A lone tryptophan, set on a strand near the N-terminus, marked one side of the site studied on the addiction module toxin RelE. Most of the remaining site lay on helices bearing both hydrophobic and charged side chains. The binder was an antibody Fv.

Target sequence: MNHVVWNQKVLKELRSFPEEVKDQLGFLIYRLQLGENVGMPQSRSMSSLGMGCHELRVKDKSGIFRVFYYLKIKDKVLIFHAFQKKTEKTSAKDLEQGKKNLKEMLNEKV

Starting design: VH: EVQLVESGGGLVQPGGSLRLSCAASGFTFSDYDFHWVRQSPGKGLEWVARIIVMLESVRYADSVKGRFTISADTSKNTAYLQMNSLRAEDTAIYYCSRDSPESYRTPEYWGQGTLVTVSS VL: DIQMTQSPILLSASVGDRVTITCRASQDISNNLAWYQQRTNGSPRLLIYSASTLQSGVPSRFSGSRSGTDFTLTISSLQPEDEADYYCQQGYSSKVTFGAGTKVEIK

Backbone model:
């Protein structure tokens, strides 16, 4: 089973999401831990973040939520950004924060 | 070897409180979800609560919602059940269980249980 | 909530008999159905998950099947050590539920 690795700021943000969102995310992350490919509509590749980057896609009555994850490290899933979507397109701010977070995680001894 | 050890059970009066602990070992604690399941004397299994440790996401049976709180402390590899406003019908053996990696929301490993008796 | 109706409540059989226990879900639960054994004074033991997949270390005389919302646990040749309570459990919903149980006794 793949081990999930967190950016600490991301974990705090994830834990703040509504319970219904966290329940859906729990199932999707479980599938990633099994090594399953999660495709549309629940996940997609994110070429704007770089090779191996993806996003989980969850919604409920309170809004639309996204979680960025990275698969290029053997037996690991790196979860490096999470946010509630404010507009139809992912904001440049969230893309840049995601890139920063992933760089920090990759520079650590994982 | 996967191990789950429950503790904290005992005799308590109606309206009282207890905190159950489930000490876990033999696996990466934060990678798994945990359940509390209870069994009244001579009766069947009743699911009580579940935590997704990583997300701190919780779910409760209607019979305990508002009175019980499930939590986890990853630094101690321990899941907890805080039980408040206890009633006679809460008398049971309480099992801690870890989910199967092979099937979602499927309790696979179970502790030996800890007895909670609620009596005047 | 999803209700799991389990039958029979009590089953008495002889060693070597084929034993069948059924569980009906109140709605579609896909294959997310598990079977447990609990011997006297023991903790529950997972036998079958995903409706029909045998848990590692469980004897091959145990099998599970699904037809729509009806699920069956079969013991092909009952052994003395199979005397126990048996429970079905759904994990499809975020609120997990168990059947009421079936006591299997040896005549």

Nothing was measured in a laboratory: structures were predicted, and each effect was judged by a computed score. The prefixes H: and L: mark the binder's heavy and light chains, numbered sequentially, and target residues carry no prefix. Each step was compared with the baseline, the best design up to that point.

## Step 1: H:I52N and H:L55M

The edits H:I52N and H:L55M both fell in CDR-H2, where H:I52 grazed K22 and G26, and H:L55 rested against L14, K22 and L25. The pair was predicted to impair binding severely. The asparagine found no stable partner, the methionine missed L14, and H:P101 lost its backbone hydrogen bond to Y30. Poorer hydrophobic packing was a plausible cause, although the two effects could not be separated.

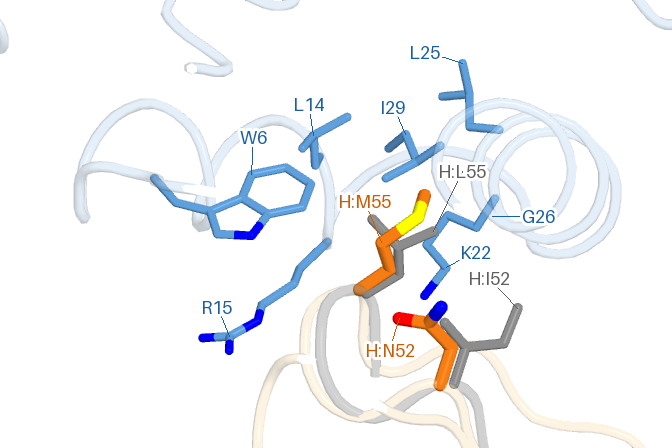
H:I52N and H:L55M near L14, K22, L25 and G26, with old side chains gray, new ones orange and target residues blue. In every panel, a dashed line is a polar contact in that particular model; a bond that most other predictions lack is treated as absent in the text.

## Step 2: H:P101F

In CDR-H3, H:P101F replaced a proline that touched M1 and made a backbone hydrogen bond to Y30. The result was a large predicted loss. Phenylalanine kept both contacts and reached L34, but the contacts of H:D31 with Q33 and H:Y32 with M1 disappeared. The rigid ring may have displaced neighbouring CDR-H1.

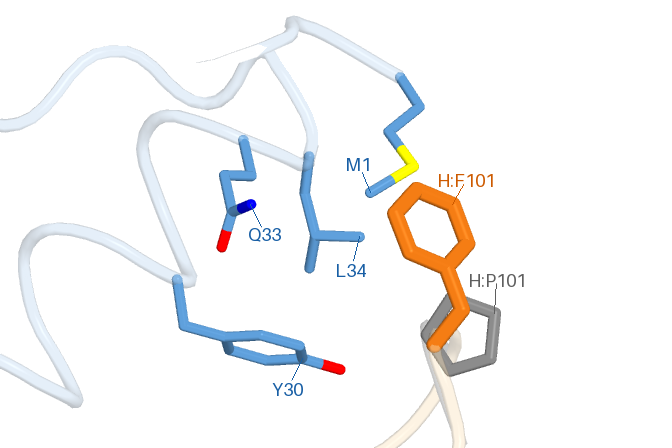
H:P101F beside M1, Y30, Q33 and L34.

## Step 3: H:S103A

H:S103A removed the hydroxyl from a serine whose only contact was a backbone hydrogen bond to Y30. The variant was inferior by the score. That bond survived and H:E102 added another, yet the same two CDR-H1 contacts were lost. The hydroxyl may have helped to shape the loop, though the contacts gave no direct explanation.

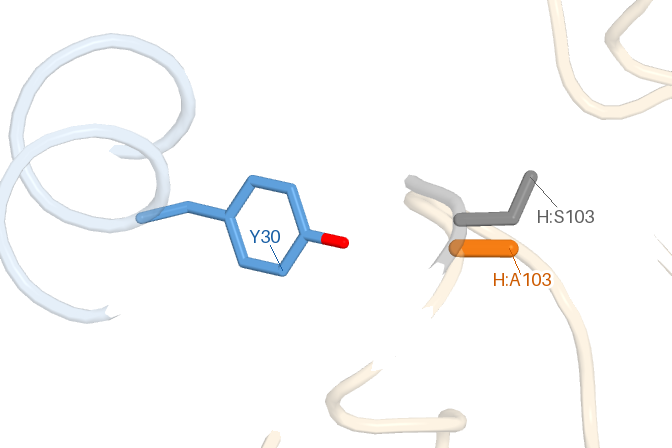
H:S103A next to Y30.

## Step 4: H:Y104F

The tyrosine altered by H:Y104F lay against F27 and Y30, hydrogen-bonded to the F27 main chain and made a backbone bond to Y30. This edit was expected to reduce affinity sharply. Phenylalanine still covered G26, F27 and Y30, but both hydrogen bonds vanished, as did the same CDR-H1 contacts. The hydroxyl probably fixed the ring on the helix in a way that packing alone could not.

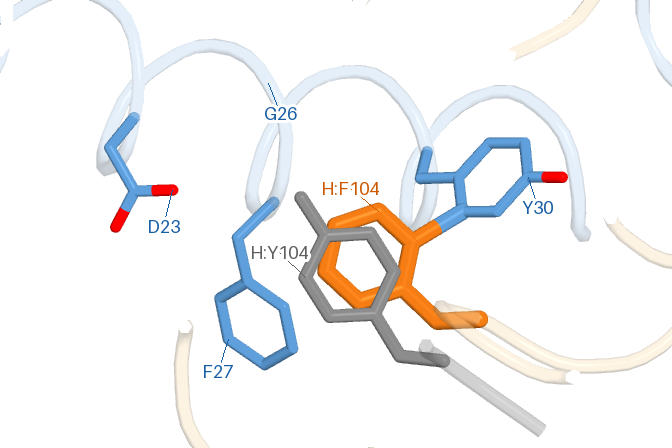
H:Y104F with G26, F27 and Y30.

## Step 5: H:L55R

H:L55R put arginine in place of the leucine nestled among L14, K22 and L25. It was predicted to destabilize the complex greatly. No reliable binding geometry emerged, so new contacts could not be read. A long, positive side chain was presumably ill suited to a space between two leucines and a lysine.

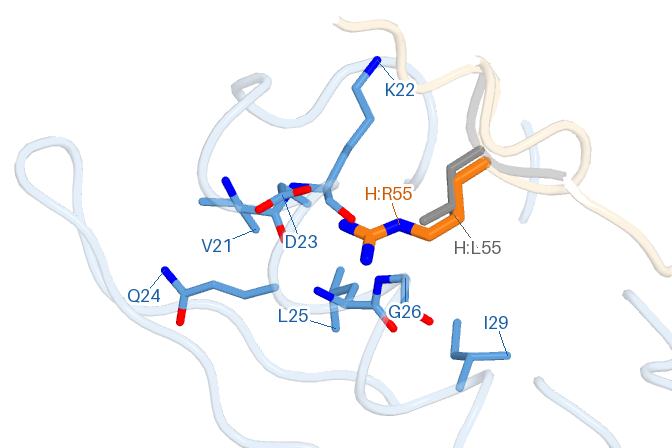
H:L55R laid onto the baseline pose, near K22, L25 and I29.

## Step 6: H:R50Y and H:M54Y

H:R50Y replaced an arginine salt-bridged to D23, while H:M54Y replaced a methionine that touched W6 and made a backbone hydrogen bond to R15. Together they were far inferior by the score, and the Fv could not be placed with confidence. Removal of the charge pair, a hydroxyl in nonpolar surroundings, or both could have been responsible.

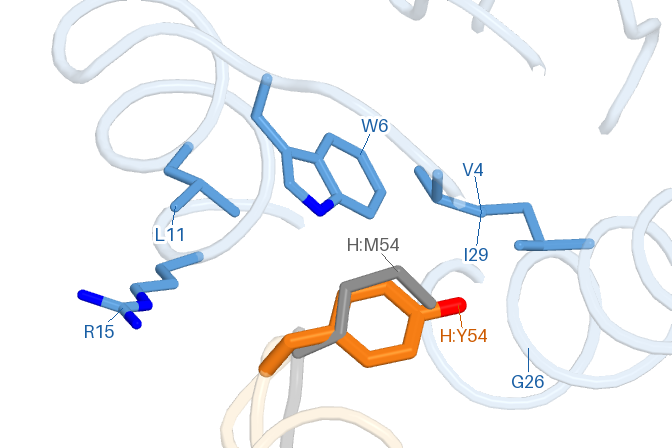
H:M54Y among V4, W6, L11, R15 and I29.

## Step 7: H:M54F

H:M54F changed only that methionine, with its contacts to W6 and R15. The edit was predicted to improve binding and entered the baseline. Phenylalanine preserved both interactions and extended to I29, suggesting that a nonpolar ring filled the space between strand and helix better than a thin, flexible chain.

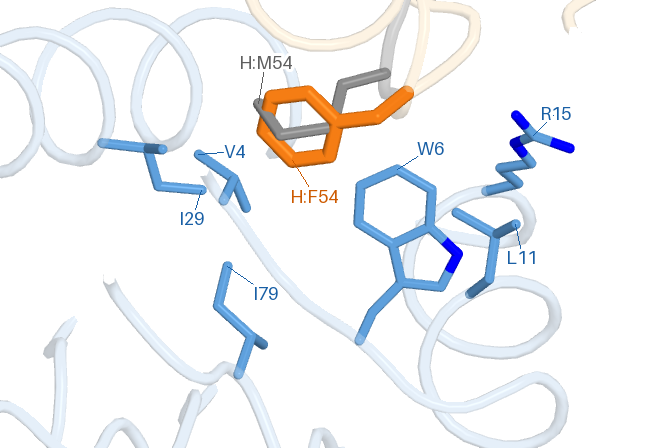
H:M54F among V4, W6, L11, R15 and I29.

## Step 8: H:L55R beside H:F54

H:L55R was next applied to the new baseline, in which the leucine contacted L14, K22 and L25 and also made a backbone hydrogen bond to K22. A large predicted loss followed. The binding geometry was again uncertain, and the adjacent phenylalanine had apparently made this patch no more tolerant of arginine.

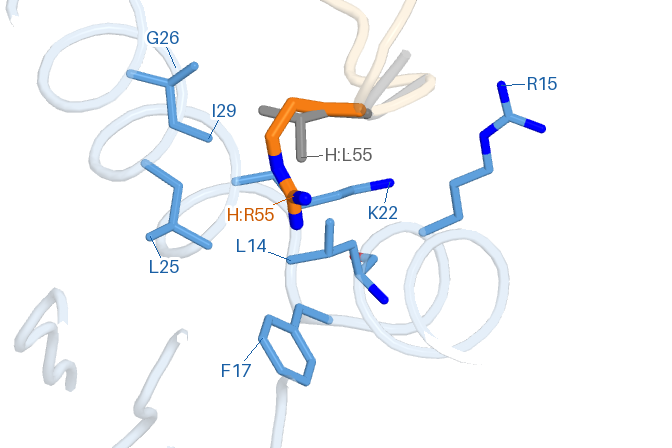
H:L55R laid onto the baseline pose, near L14, F17, K22 and L25.

## Step 9: H:R59T

H:R59T exchanged an arginine that paired with E20 for threonine. Affinity was expected to be greatly reduced. There was no dependable model of the complex to inspect, but a short, neutral side chain was unlikely to replace a salt bridge to this acidic stretch of helix.

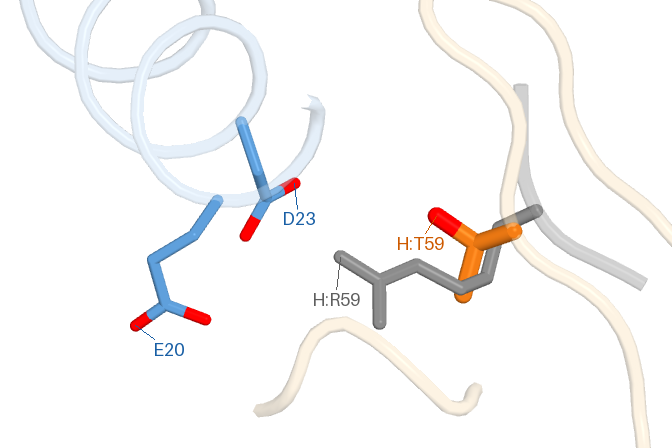
H:R59T near E20 and D23.

## Step 10: H:D31G

In CDR-H1, H:D31G removed an aspartate that leaned on the target histidine H3, hydrogen-bonded to it and to the V4 main chain, and made a backbone bond to Q33. The edit was predicted to impair binding strongly. Glycine held no lasting contact, and the links from H:Y32 to M1 and H:S103 to Y30 also went. The carboxylate appeared to tether this loop to the target's strand.

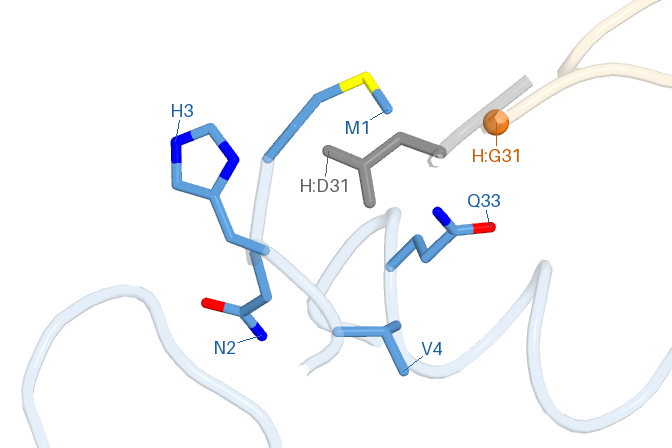
H:D31G beside M1, H3, V4 and Q33.

## Step 11: H:S57G

The serine removed by H:S57G hydrogen-bonded to E19 and rested on K22. This variant was superior by the score and became the baseline. Glycine only brushed those two residues, so the contacts did not explain the predicted gain. Its greater backbone freedom may have eased the CDR-H2 turn.

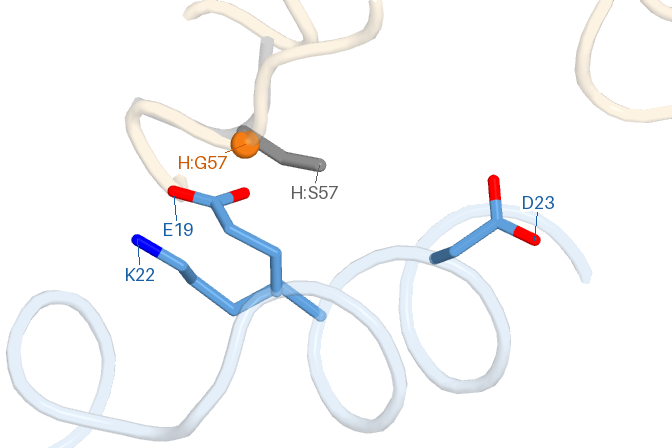
H:S57G near E19, K22 and D23.

## Step 12: H:P101R and L:S94V

H:P101R changed the proline with the backbone bond to Y30, and L:S94V changed a CDR-L3 serine at the fringe of D23. The pair was expected to enhance affinity, and both edits were carried forward. The arginine lay along M1 and Y30 and hydrogen-bonded to Q33, while the valine settled against D23. Elsewhere, H:D31 gained M1, H:R59 moved its salt bridge from E20 to D23, and H:S103 lost its bond to Y30. A flexible chain with a polar tip may have fitted where phenylalanine had not, but neither edit could be credited alone.

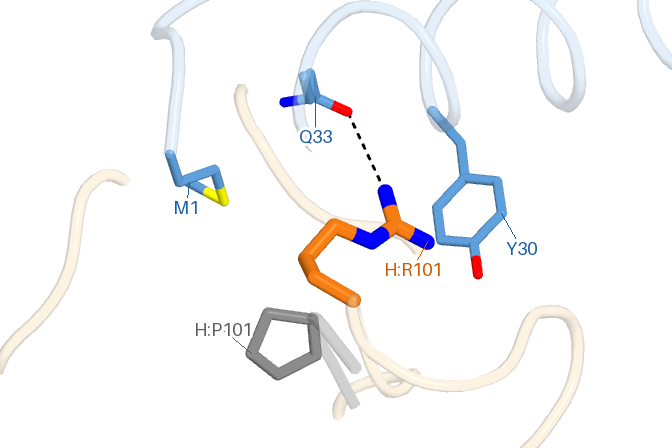
H:P101R with M1, Y30 and Q33.

## Step 13: H:D31K and L:V94I

H:D31K reversed the charge of the aspartate that now engaged M1, H3, V4 and Q33, and L:V94I enlarged the valine on D23. The combination was predicted to destabilize the complex severely. Isoleucine retained D23, whereas lysine merely skimmed H3 and Q33. Although H:E102 gained a backbone bond to Y30, packing was lost between H:S30 and W6, H:Y32 and M1, and H:F54 and V4. This pattern pointed to the missing aspartate without excluding an effect of the isoleucine.

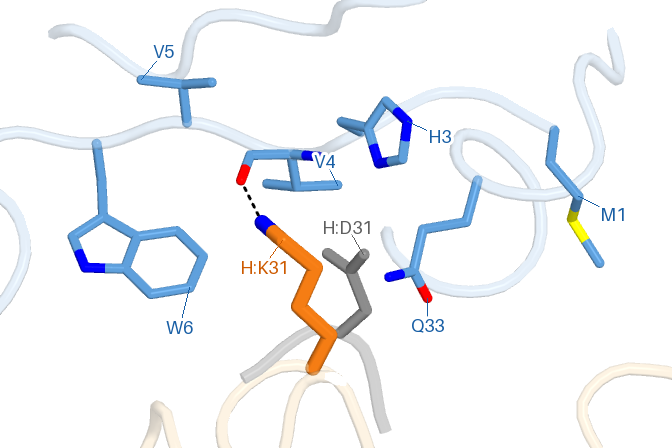
H:D31K beside M1, H3, V4, W6 and Q33.

## Step 14: H:D31P

H:D31P placed proline at the centre of the same network of M1, H3, V4 and Q33. The outcome was a predicted loss, though a less severe one. Proline kept only a faint contact with Q33, and the surrounding contacts changed as in the previous step. Its ring may have partly preserved the loop's shape, but it could not supply the carboxylate's hydrogen bonds.

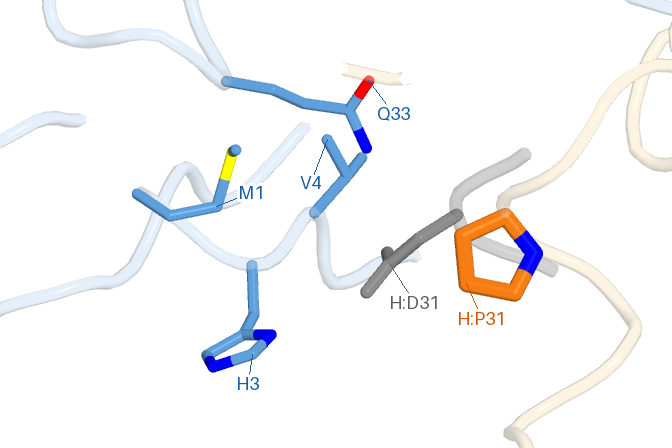
H:D31P beside M1, H3, V4 and Q33.

## Step 15: H:F54D

H:F54D substituted aspartate for the ring that by now touched V4, W6, L11 and I29. Binding was predicted to be impaired. The aspartate kept the backbone bond to R15 and both touched and hydrogen-bonded to W6, which H:L55 also reached. However, the other three hydrophobic contacts were gone, H:S30 left W6, and H:D31 lost part of its hold on H3 and V4. One new hydrogen bond seemed poor compensation for vacating a nonpolar pocket.

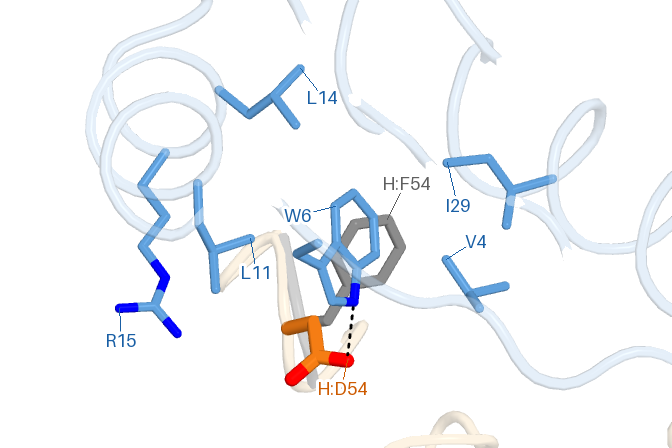
H:F54D among V4, W6, L11 and I29.

## Step 16: H:D31L and H:V53D

H:D31L made the partner of M1, H3, V4 and Q33 hydrophobic, while H:V53D introduced a charge where valine had scarcely reached R15. The variant was far inferior by the score and yielded no trustworthy pose. Losing the hydrogen bonds of H:D31 was a likely contributor, but the effect of H:V53D remained unknown.

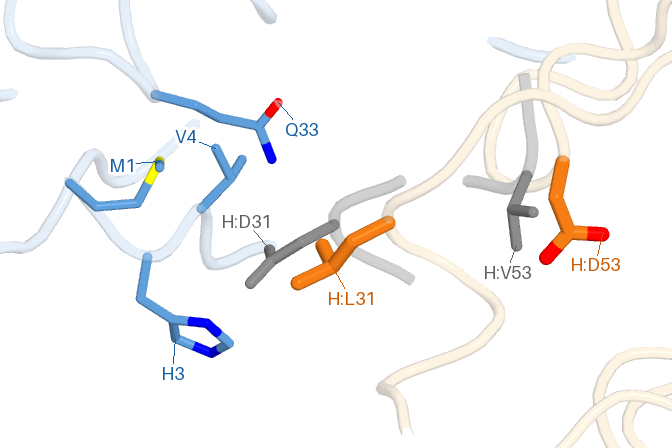
H:D31L and H:V53D, shown with M1, H3, V4 and Q33.

## The resulting design

The best design carried H:M54F, H:S57G, H:P101R and L:S94V. It was far superior to the start by the score, and its interface was predicted with confidence.

Final design: VH: EVQLVESGGGLVQPGGSLRLSCAASGFTFSDYDFHWVRQSPGKGLEWVARIIVFLEGVRYADSVKGRFTISADTSKNTAYLQMNSLRAEDTAIYYCSRDSRESYRTPEYWGQGTLVTVSS VL: DIQMTQSPILLSASVGDRVTITCRASQDISNNLAWYQQRTNGSPRLLIYSASTLQSGVPSRFSGSRSGTDFTLTISSLQPEDEADYYCQQGYSVKVTFGAGTKVEIK

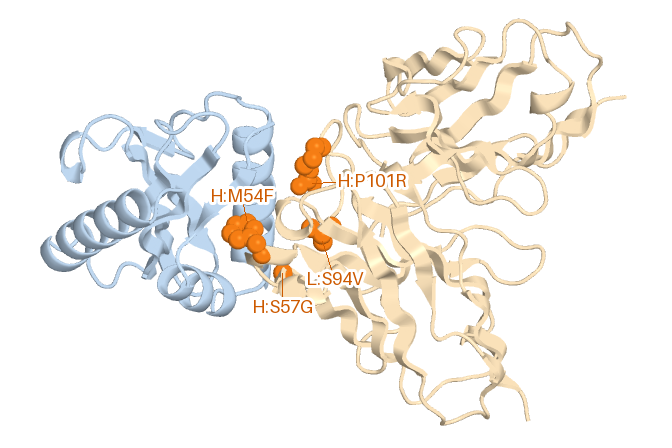
The whole final complex, with the target pale blue, the binder pale orange and side chains that differ from the start as orange spheres.

The predictions favored an interface carried mainly by the heavy chain, with a hydrophobic centre: phenylalanine at H:54 against V4, W6, L11 and I29, and leucine at H:55 against L14, K22 and L25. Around it they favored specific polar anchors, namely aspartate at H:31 for the H3 and V4 strand, tyrosine at H:104 for the F27 backbone, and arginine at H:59 for the acidic helix. H:R50 also paired with D23, although it was never changed alone. Glycine was preferred to serine at H:57, serine to alanine at H:103, and arginine at H:101 was favored in combination with valine at L:94.

The changes to avoid, by the same predictions, were aspartate or arginine in the hydrophobic centre, phenylalanine at H:101, and removal of the H:D31 carboxylate, the H:Y104 hydroxyl or the H:R59 charge.